An arginine on a helix of bacterial carbon monoxide dehydrogenase sits at the centre of the site examined here, between further basic residues and a nonpolar patch. The binder is an antibody Fv, and its VH and VL chains are each numbered sequentially. Every structure and every effect on binding described here is computed rather than measured.

Target sequence: MKLENRCLVPASMDKAWALLLDIPQVAPCIPGVQDVESDGENQFKAVMQVRVGPVRLNFSGTINILEQDREKGEAHFHVEAADRKVGGSIRADMTMQLNELSADESELVIVTDTVFMGKIGELGQPIIRRKAKSTLEDFAKNLAKQV

Starting binder: VH: EVQLQESGPSLVKPSQTLSLTCSVTGDSDTSDDWSWIRKFPGNKLEYMGYILSSGYANYHPSLKSRISITRDTSKNQHYLQLSSVTTEDTATYYCANDELDYWGEGTLVTVSA VL: DIVLTQSPATLSVTPGDSVSLSCRASQSIFFGLHWYQQKSHESPRLLIKYAAELESGIPSRFSGSGSGTDFTLSINSVETEDFGMYFCQQDYTENETFGGGTKLEIK

Predicted starting complex, target first:
Amino acid sequence: MKLENRCLVPASMDKAWALLLDIPQVAPCIPGVQDVESDGENQFKAVMQVRVGPVRLNFSGTINILEQDREKGEAHFHVEAADRKVGGSIRADMTMQLNELSADESELVIVTDTVFMGKIGELGQPIIRRKAKSTLEDFAKNLAKQV
Amino acid sequence: EVQLQESGPSLVKPSQTLSLTCSVTGDSDTSDDWSWIRKFPGNKLEYMGYILSSGYANYHPSLKSRISITRDTSKNQHYLQLSSVTTEDTATYYCANDELDYWGEGTLVTVSA
Amino acid sequence: DIVLTQSPATLSVTPGDSVSLSCRASQSIFFGLHWYQQKSHESPRLLIKYAAELESGIPSRFSGSGSGTDFTLSINSVETEDFGMYFCQQDYTENETFGGGTKLEIK
């Protein structure tokens, strides 16, 4: 499942980039994410509570920074998480592209490619897609407020 | 808030192609994914399909041979084409976001000889 | 395709009455059922998502319940602005479908 979101970040390229790579500050911008802890170089652990209708999902997993290229304004992340109660897991590859618009404005393009496995995949593909999209939209709003 | 507006002909002849444009305006913090829905006489709604910001489109199987949904990101527009129309395609056509919580005003298209 | 059957087709009530509208799915759609209102000459308006979650800005007199195959939209103390068409919609499958609608009209 591929999703794309574009948002305006009211900050310089340098400031937006520094924020983007500060995972303990950025990850909680995702609704329901908490307990973000470093788990090694470029690796973090976190938990995420997600509600889809009456179903509660409690993910625990890892965030890995795979690549970062300040010159191109690109960063690549890998996420793996599982929920033991409902049963199932997600794997996501995330690409963030930061583009300079002006001295005080940047554009963030987020592309995610997510695989849903086990019982989570049985919730219905449109339902999962729409929840994932609303989560990404809320992340972008929250991130813009950090600057 | 995002605003959507359908535009196109109100009258189309049988066997022709129906072409509609959805123009998107306003501040949007959502992904750029859009749907087309139509409402037949008698208040029957049909989900026609969607297009994602990537350009990937998916269509209802009953329409798959006749429908095309495309987009022009630089114009903030997306388009519906429905070929080989019949009088059974007479409906009010709506564009909406993928989540179906923002809808255009709808445009009535009549297919008549 | 998943068929959504709404009943009754028409419901005539006096303002102040409380009503329940039914939507039945031809197979389990879990909680993937949403409710829309459409007034004359207006676009559909989302009321309830995921069977029971009230959409922001919708009056609390609207509520939803059910799961699986049987779903209900309830309006507690109908107001004059509530008359119109009500549709259920499922997005459990890629081939999304709408119910045939219930017309809520003044008695």
């Amino acid at each position: 499942m591929k999703l794309e979101n574009r948002c305006l970040v009211p900050a310089s390229m340098d400031k937006a980039w520094a924020l983007l790579l500060d995972i303990p500050q950025v990850a909680p911008c995702i609704p329901g994410v908490q307990d973000v802890e470093s788990d090694g170089e470029n690796q973090f652990k976190a938990v995420m509570q997600v509600r889809v209708g009456p179903v509660r999902l409690n993910f625990s997993g890892t965030i890995n920074i795979l690549e970062q290229d300040r010159e191109k304004g690109e960063a690549h992340f890998h996420v793996e998480a599982a929920d033991r109660k409902v049963g199932g897991s997600i794997r996501a590859d995330m690409t963030m592209q930061l583009n300079e618009l002006s001295a005080d404005e940047s554009e963030l393009v987020i592309v995610t490619d997510t695989v849903f496995m086990g019982k989570i995949g049985e919730l219905g593909q449109p339902i999962i897609r729409r929840k994932a999209k609303s989560t990404l939209e809320d992340f972008a709003k929250n991130l813009a407020k950090q600057v | 808030e995002v605003q959507l507006q359908e535009s196109g002909p109100s009258l189309v002849k049988p066997s022709q192609t129906l072409s509609l444009t959805c123009s998107v305006t306003g501040d949007s913090d959502t992904s750029d994914d859009w749907s087309w829905i139509r409402k037949f006489p008698g208040n029957k709604l049909e989900y026609m399909g969607y297009i994602l910001s990537s350009g990937y489109a998916n269509y209802h199987p009953s329409l798959k041979s006749r429908i095309s949904i495309t987009r022009d990101t630089s114009k903030n527009q997306h388009y519906l084409q429905l070929s080989s129309v019949t009088t059974e395609d007479t409906a009010t056509y709506y564009c909406a976001n993928d989540e179906l919580d923002y809808w255009g005003e709808g445009t009535l298209v009549t297919v008549s000889a | 395709d998943i068929v959504l059957t709404q009943s009754p087709a028409t419901l005539s009530v006096t303002p102040g009455d409380s009503v329940s509208l039914s939507c039945r799915a031809s197979q389990s759609i879990f909680f993937g059922l949403h409710w829309y209102q459409q007034k004359s000459h207006e676009s559909p308006r989302l009321l309830i998502k995921y069977a029971a979650e009230l959409e922001s800005g919708i009056p609390s007199r609207f509520s939803g319940s059910g799961s699986g195959t049987d779903f209900t939209l309830s309006i507690n103390s109908v107001e004059t602005e509530d008359f119109g068409m009500y549709f259920c919609q499922q997005d459990y499958t890629e081939n999304e479908t709408f119910g045939g609608g219930t017309k809520l009209e003044i008695k």

The central arginine is target R130, with R129 and K133 nearby. In the starting model, VH D33 and D98 and VL D91, E94 and E96 form salt bridges with this cluster, while VL F31, Y50 and Y92 meet the target's 52–55 turn and 122–127 segment. Each design is compared with the parent sequence, meaning the best one found up to that point.

The VH D29H/Y50W plus VL F31Q variant shows reduced predicted binding to the target. In the parent, VH D29 grazes target K141, VH Y50 rests against R129, and VL F31 lies against V52, P54, V55, L123 and I127. The variant cannot be placed reliably. A polar glutamine is a plausible misfit for that nonpolar patch, but the three mutations are not tested separately.

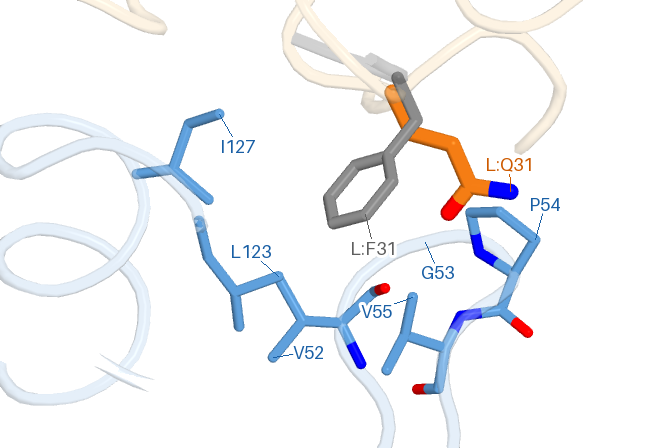
VL F31Q, overlaid on the parent's pose, near target V52, G53, P54, V55, L123 and I127, with the old side chain gray, the new one orange and target residues blue. In every panel, a dashed line is a polar contact in that particular model; the text counts only contacts that most of the models share.

When introduced into this binder, VH S31N plus VL E94D is predicted to improve binding. VH S31 makes a backbone hydrogen bond with target E137, whereas the longer asparagine reaches N5 and R6 and forms backbone-mediated hydrogen bonds with R6 and K133. The shorter acid at VL 94 keeps the salt bridge to R129. The gain, which may come from either mutation, arises even though VH D98 loses its bridge to K133 and VH D32 nears the like-charged E137. Both mutations enter the parent sequence.

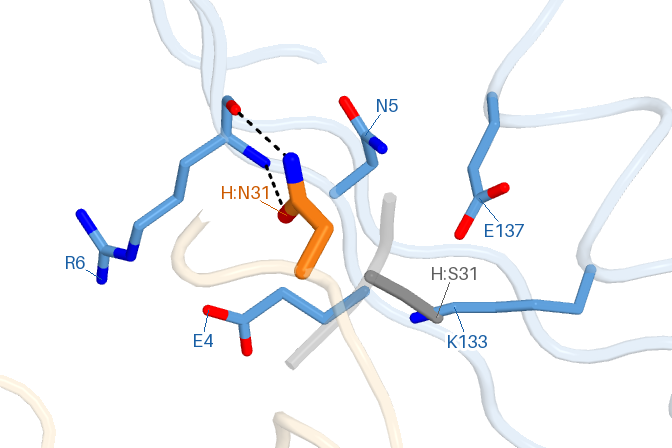
VH S31N with target E4, N5, R6, K133 and E137.

Under VL E96Y, predicted affinity for the target goes up. The glutamate's salt bridge to target R130 gives way to a tyrosine that lies against P126 and hydrogen-bonds to both R129 and R130. With other acids already serving these arginines, a ring bearing a hydroxyl probably offers more than another charge. VH E99 also settles against R130, while VH N31, VH Y50 and VL F31 ease away from R6, R129 and V52, respectively. The mutation is carried forward.

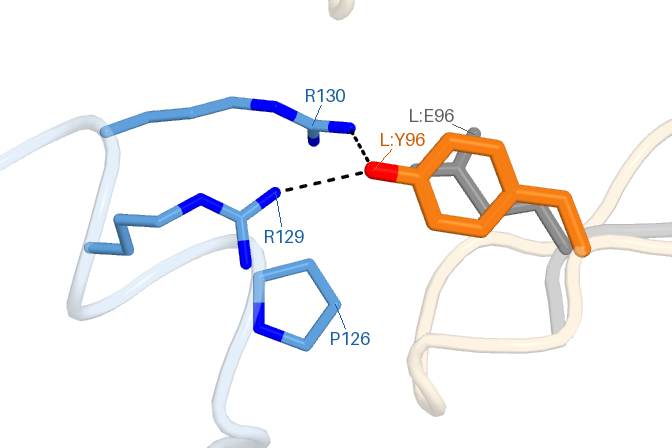
VL E96Y with target P126, R129 and R130.

The VH Y50D plus VL F31W/Y96V variant shows greatly reduced predicted binding, and no dependable pose emerges. VH Y50 only brushes target R129 in the parent, but both VL positions are well engaged. Valine cannot supply the hydrogen bonds of VL Y96, and tryptophan may be too bulky for the patch under VL F31; either could account for the loss.

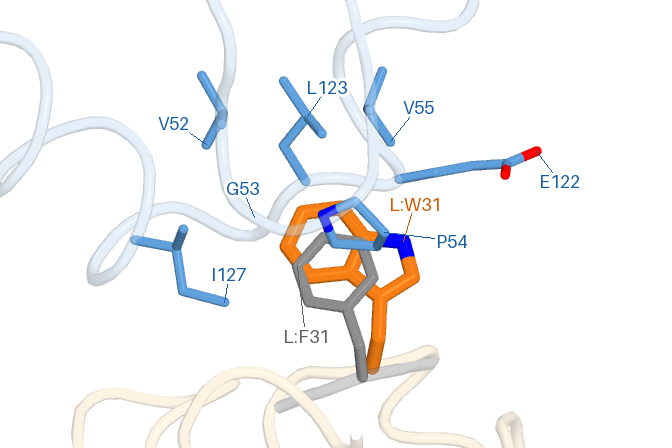
VL F31W with target V52, G53, P54, V55, E122, L123 and I127.

Introducing VH L52S plus VL F31Y impairs modelled binding. The small serine gives up the contact of VH L52 with target R129. At VL 31, tyrosine retains P54 but loses V55, L123 and I127, which suggests that the added hydroxyl is poorly accommodated among nonpolar side chains. Both mutations remove packing, so neither can be singled out.

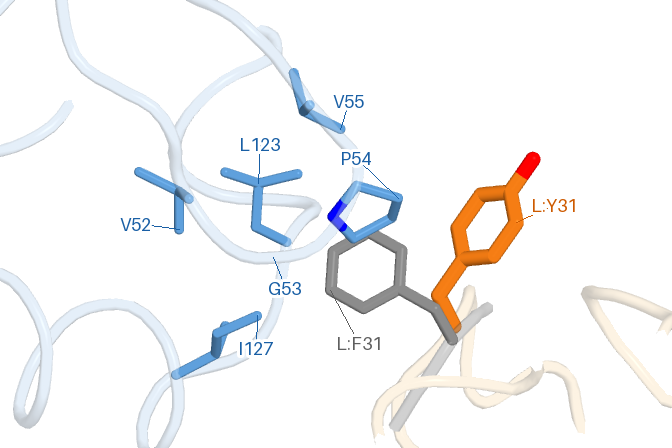
VL F31Y with target V52, G53, P54, V55, L123 and I127.

Under VH D29N plus VL D91P, predicted affinity falls sharply. VH D29N removes a charge close to target E137, which ought to be harmless. VL D91, however, leans on R130 and forms a salt bridge with it, and proline both lacks the charge and constrains the loop backbone. This is the likelier cause, although the variant's pose is too uncertain to confirm it.

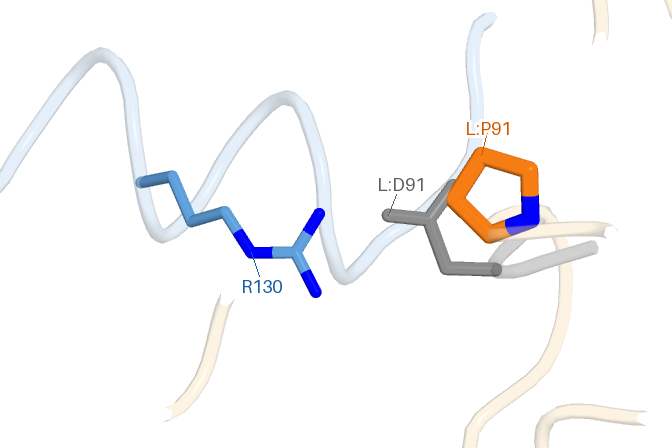
VL D91P, overlaid on the parent's pose, with target R130.

The VH E99D plus VL D91Y variant shows much weaker predicted binding. VH D99 keeps the contact with target R130 and adds a salt bridge to it, while VL Y91 abandons R130 for P126 and I127. VH N31 also loses its hydrogen bond with K133, and VH L52 its contact with R129. An acid at VH 99 apparently cannot stand in for the one at VL 91.

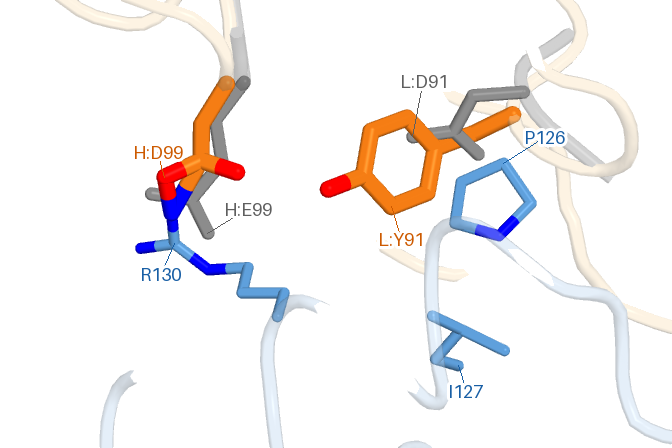
VL D91Y and VH E99D with target P126, I127 and R130.

In this binder, VH N31S/Y50W plus VL Y92F has essentially no effect on predicted binding, and the parent sequence is retained. Serine at VH 31 loses target N5 and K133, and tryptophan at VH 50 skims R129 just as tyrosine does. VL F92 still covers L123 and G124 but has no hydroxyl to bond with the E122 backbone. The lost hydrogen bonds seem dispensable, unless their loss is offset in some way.

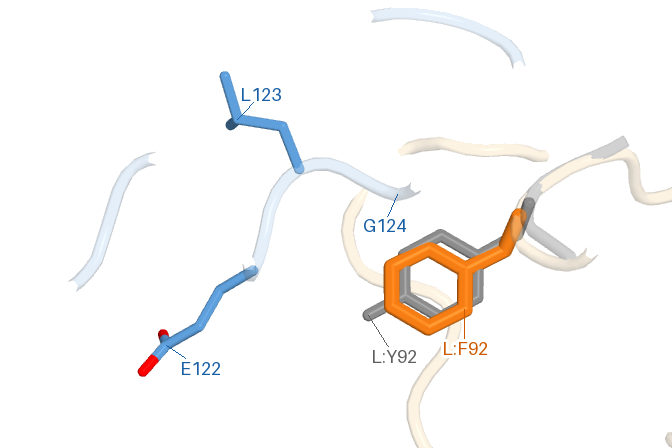
VL Y92F with target E122, L123 and G124.

Under VH N31M plus VL Y92V, computed affinity goes down. Methionine at VH 31 finds no lasting partner, and valine at VL 92 makes only glancing contact with target L123 through P126, with no bond to E122. VL Y50 gains P54 while VL F31 loses I127. Since the preceding design tolerates losing the VH 31 contacts, the short reach of valine is the more probable explanation.

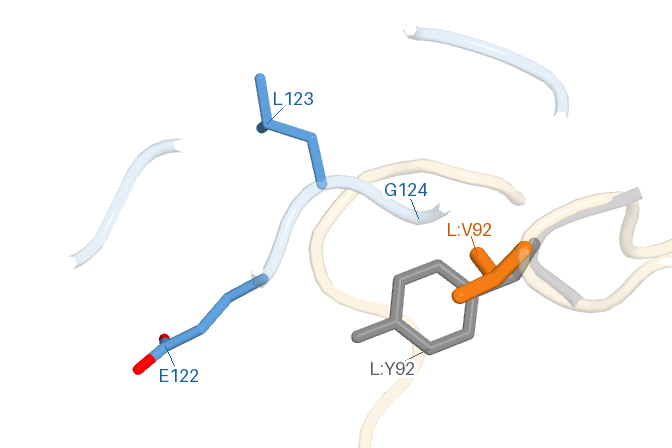
VL Y92V with target E122, L123 and G124.

The VH D98Q variant shows reduced binding in the prediction. The aspartate forms salt bridges with target R129 and R130 and a backbone hydrogen bond with R130, whereas the neutral, longer glutamine merely grazes R129. VH L52 and VL Y96 lose their hold on R129 as well. This single mutation suggests that the acid both pairs with the arginines and positions R129 for neighbouring binder residues.

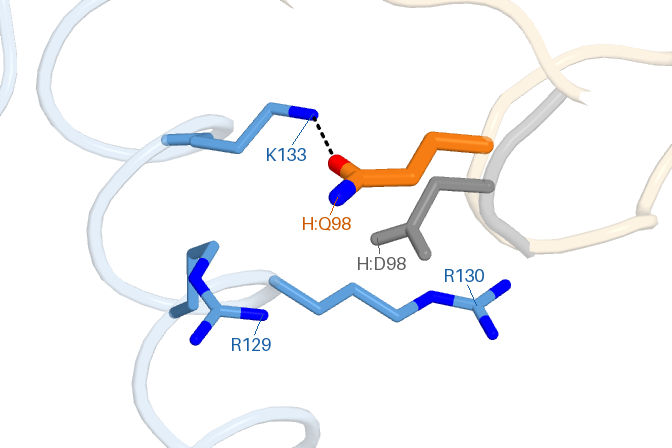
VH D98Q with target R129, R130 and K133.

Introducing VH D29T/T30E plus VL Y92K leaves predicted binding about the same, so the parent sequence stands. VH T29 removes the like charge near target E137, and VH E30 comes only faintly into contact with R6. VL K92 lacks the tyrosine's hydrogen bond but lies along E122, L123 and G124, so its long aliphatic stem appears able to replace the ring.

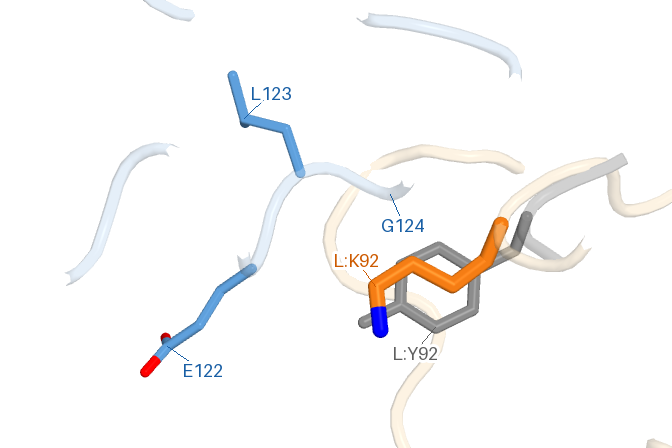
VL Y92K with target E122, L123 and G124.

Under VH D33T plus VL F31I, predicted affinity drops steeply, and the model no longer settles on a trustworthy pose. Threonine cannot form the salt bridge that VH D33 makes with target K133. Isoleucine is nonpolar, but its branched shape may not span P54, V55, L123 and I127 as the flat ring of VL F31 does. The two effects cannot be separated.

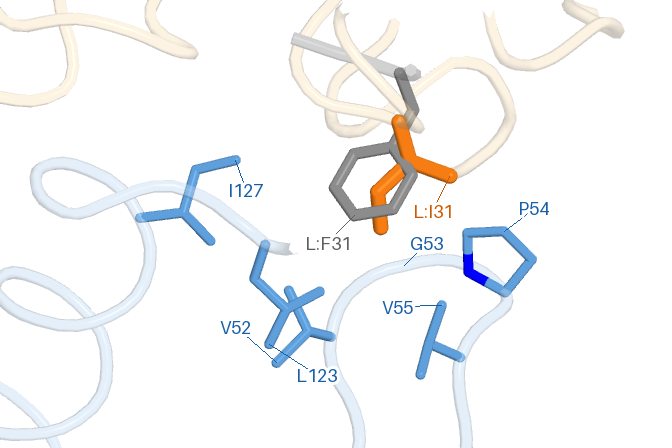
VL F31I with target V52, G53, P54, V55, L123 and I127.

The VL G32I/E55M/Y92K variant shows improved predicted binding. Where glycine has no steady contact, VL I32 meets target I127, extending the nonpolar interface. VL K92 keeps the hydrogen bond to the E122 backbone and the contact with L123, though not G124. VL 55 stays clear of the target before and after, and VH N31 loses its bond with K133. Because Y92K also appears in a neutral design, G32I is an attractive explanation, but it is not isolated. All three mutations join the parent sequence.

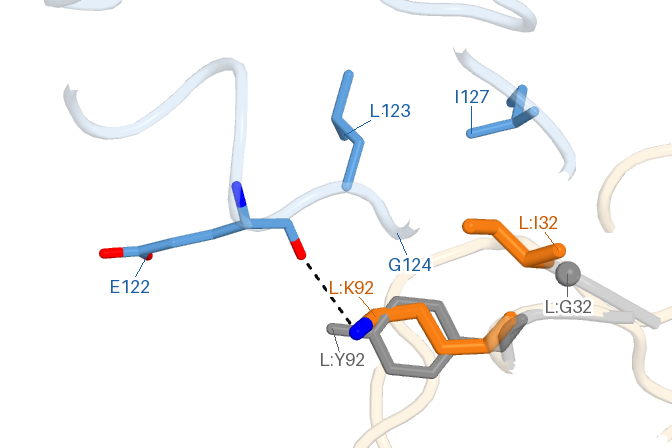
VL Y92K and G32I with target E122, L123, G124 and I127.

When introduced together, VH T30A/S54T plus VL F30L has no clear effect on modelled binding and is not kept. Neither VH position engages the target steadily with either side chain. VL L30 preserves the phenylalanine's contact with target L123 while dropping E122, and VH N31 regains its bond with K133. A smaller nonpolar residue seems sufficient at VL 30.

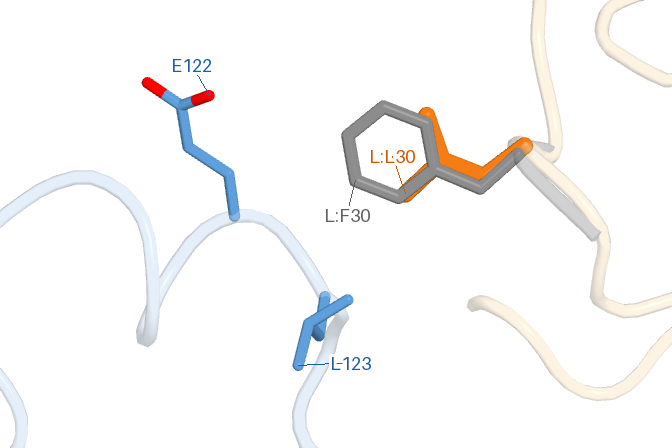
VL F30L with target E122 and L123.

Under VH N31R, predicted affinity holds steady, and the parent sequence is unchanged. By this stage the asparagine only skirts target K133, S134 and E137, and arginine establishes no stable contact, even with the acidic E137. The position evidently contributes little in this background.

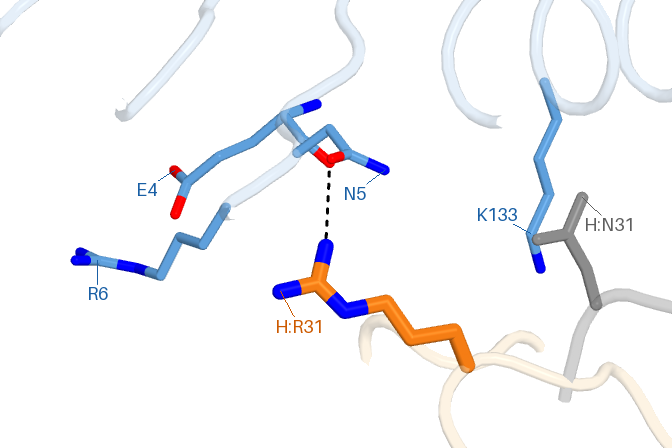
VH N31R, with the parent overlaid on the new pose, near target E4, N5, R6 and K133.

The VH D29V plus VL Y50K/K92L variant shows far lower predicted binding and has no reliable pose. VH D29 has no steady contact to lose. VL Y50K replaces a ring lying on target G53 and I127 with a positive charge near an already basic site, and VL K92L removes the amine available to the E122 backbone. As phenylalanine at VL 92 manages without that bond, Y50K is the stronger suspect.

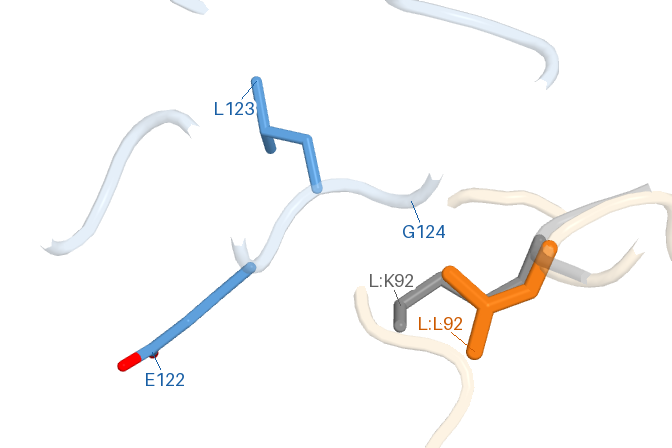
VL K92L, overlaid on the parent's pose, with target E122, L123 and G124.

Introducing VH D29N/D98T plus VL D91H severely impairs predicted binding. VH 29 makes no lasting contact in the parent, but the other mutations remove the acids that pair with target R129 and R130 (VH D98) and with R130 (VL D91). The variant cannot be positioned with confidence, and the loss agrees with the earlier designs that neutralize either acid.

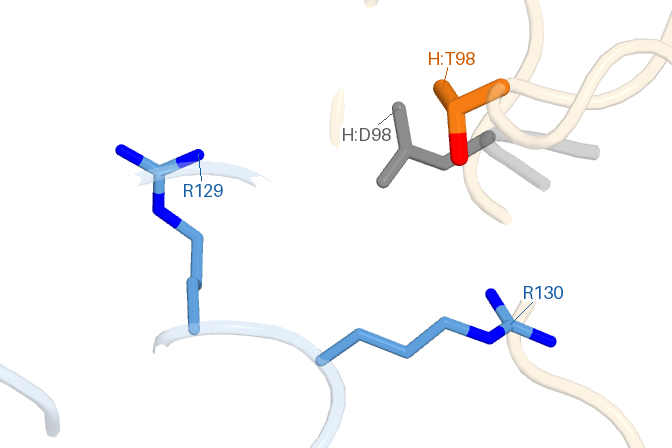
VH D98T with target R129 and R130.

The best design overall carries VH S31N and VL G32I/E55M/Y92K/E94D/E96Y. It is predicted to bind far better than the starting binder, and its interface is modelled with confidence.

Final binder: VH: EVQLQESGPSLVKPSQTLSLTCSVTGDSDTNDDWSWIRKFPGNKLEYMGYILSSGYANYHPSLKSRISITRDTSKNQHYLQLSSVTTEDTATYYCANDELDYWGEGTLVTVSA VL: DIVLTQSPATLSVTPGDSVSLSCRASQSIFFILHWYQQKSHESPRLLIKYAAELMSGIPSRFSGSGSGTDFTLSINSVETEDFGMYFCQQDKTDNYTFGGGTKLEIK

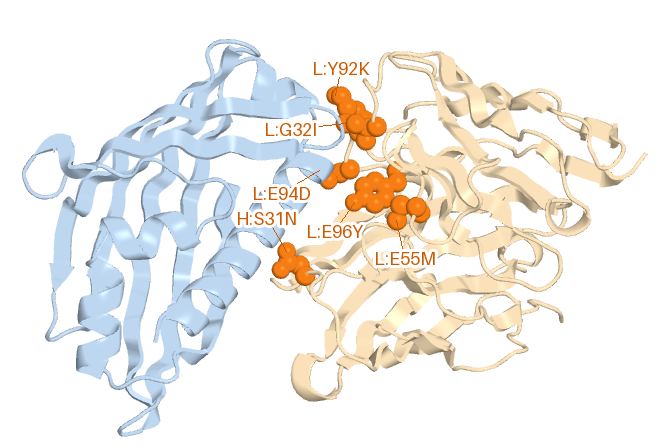
The whole final complex, with the target pale blue, the binder pale orange and side chains that differ from the start as orange spheres.

For this target, the predictions favor short acids facing the basic helix: VH D98 for R129 and R130, VL D91 for R130, VL D94 for R129 and VH D33 for K133. Charge is not preferred everywhere, since tyrosine outperforms glutamate at VL 96, where it can cover P126 and hydrogen-bond to both arginines. The two single mutations at VH 98 and VL 96 give the firmest evidence; most other preferences are inferred from combinations.

On the nonpolar side, the predictions favor phenylalanine at VL 31 against target P54, V55, L123 and I127, supported by VL I32 and Y50, with VH L52 resting on R129 across the site. VL 92 appears to need a side chain long enough to lie along L123, whether aromatic or lysine, while VL 30 accepts leucine and VH 31 is permissive. The changes to avoid are removing the acids at VH 98 or VL 91 and, less certainly, neutralizing VH D33, shortening VL 92 to valine, placing lysine at VL 50 or replacing VL F31, where every substitution tried belongs to a design predicted to bind more weakly.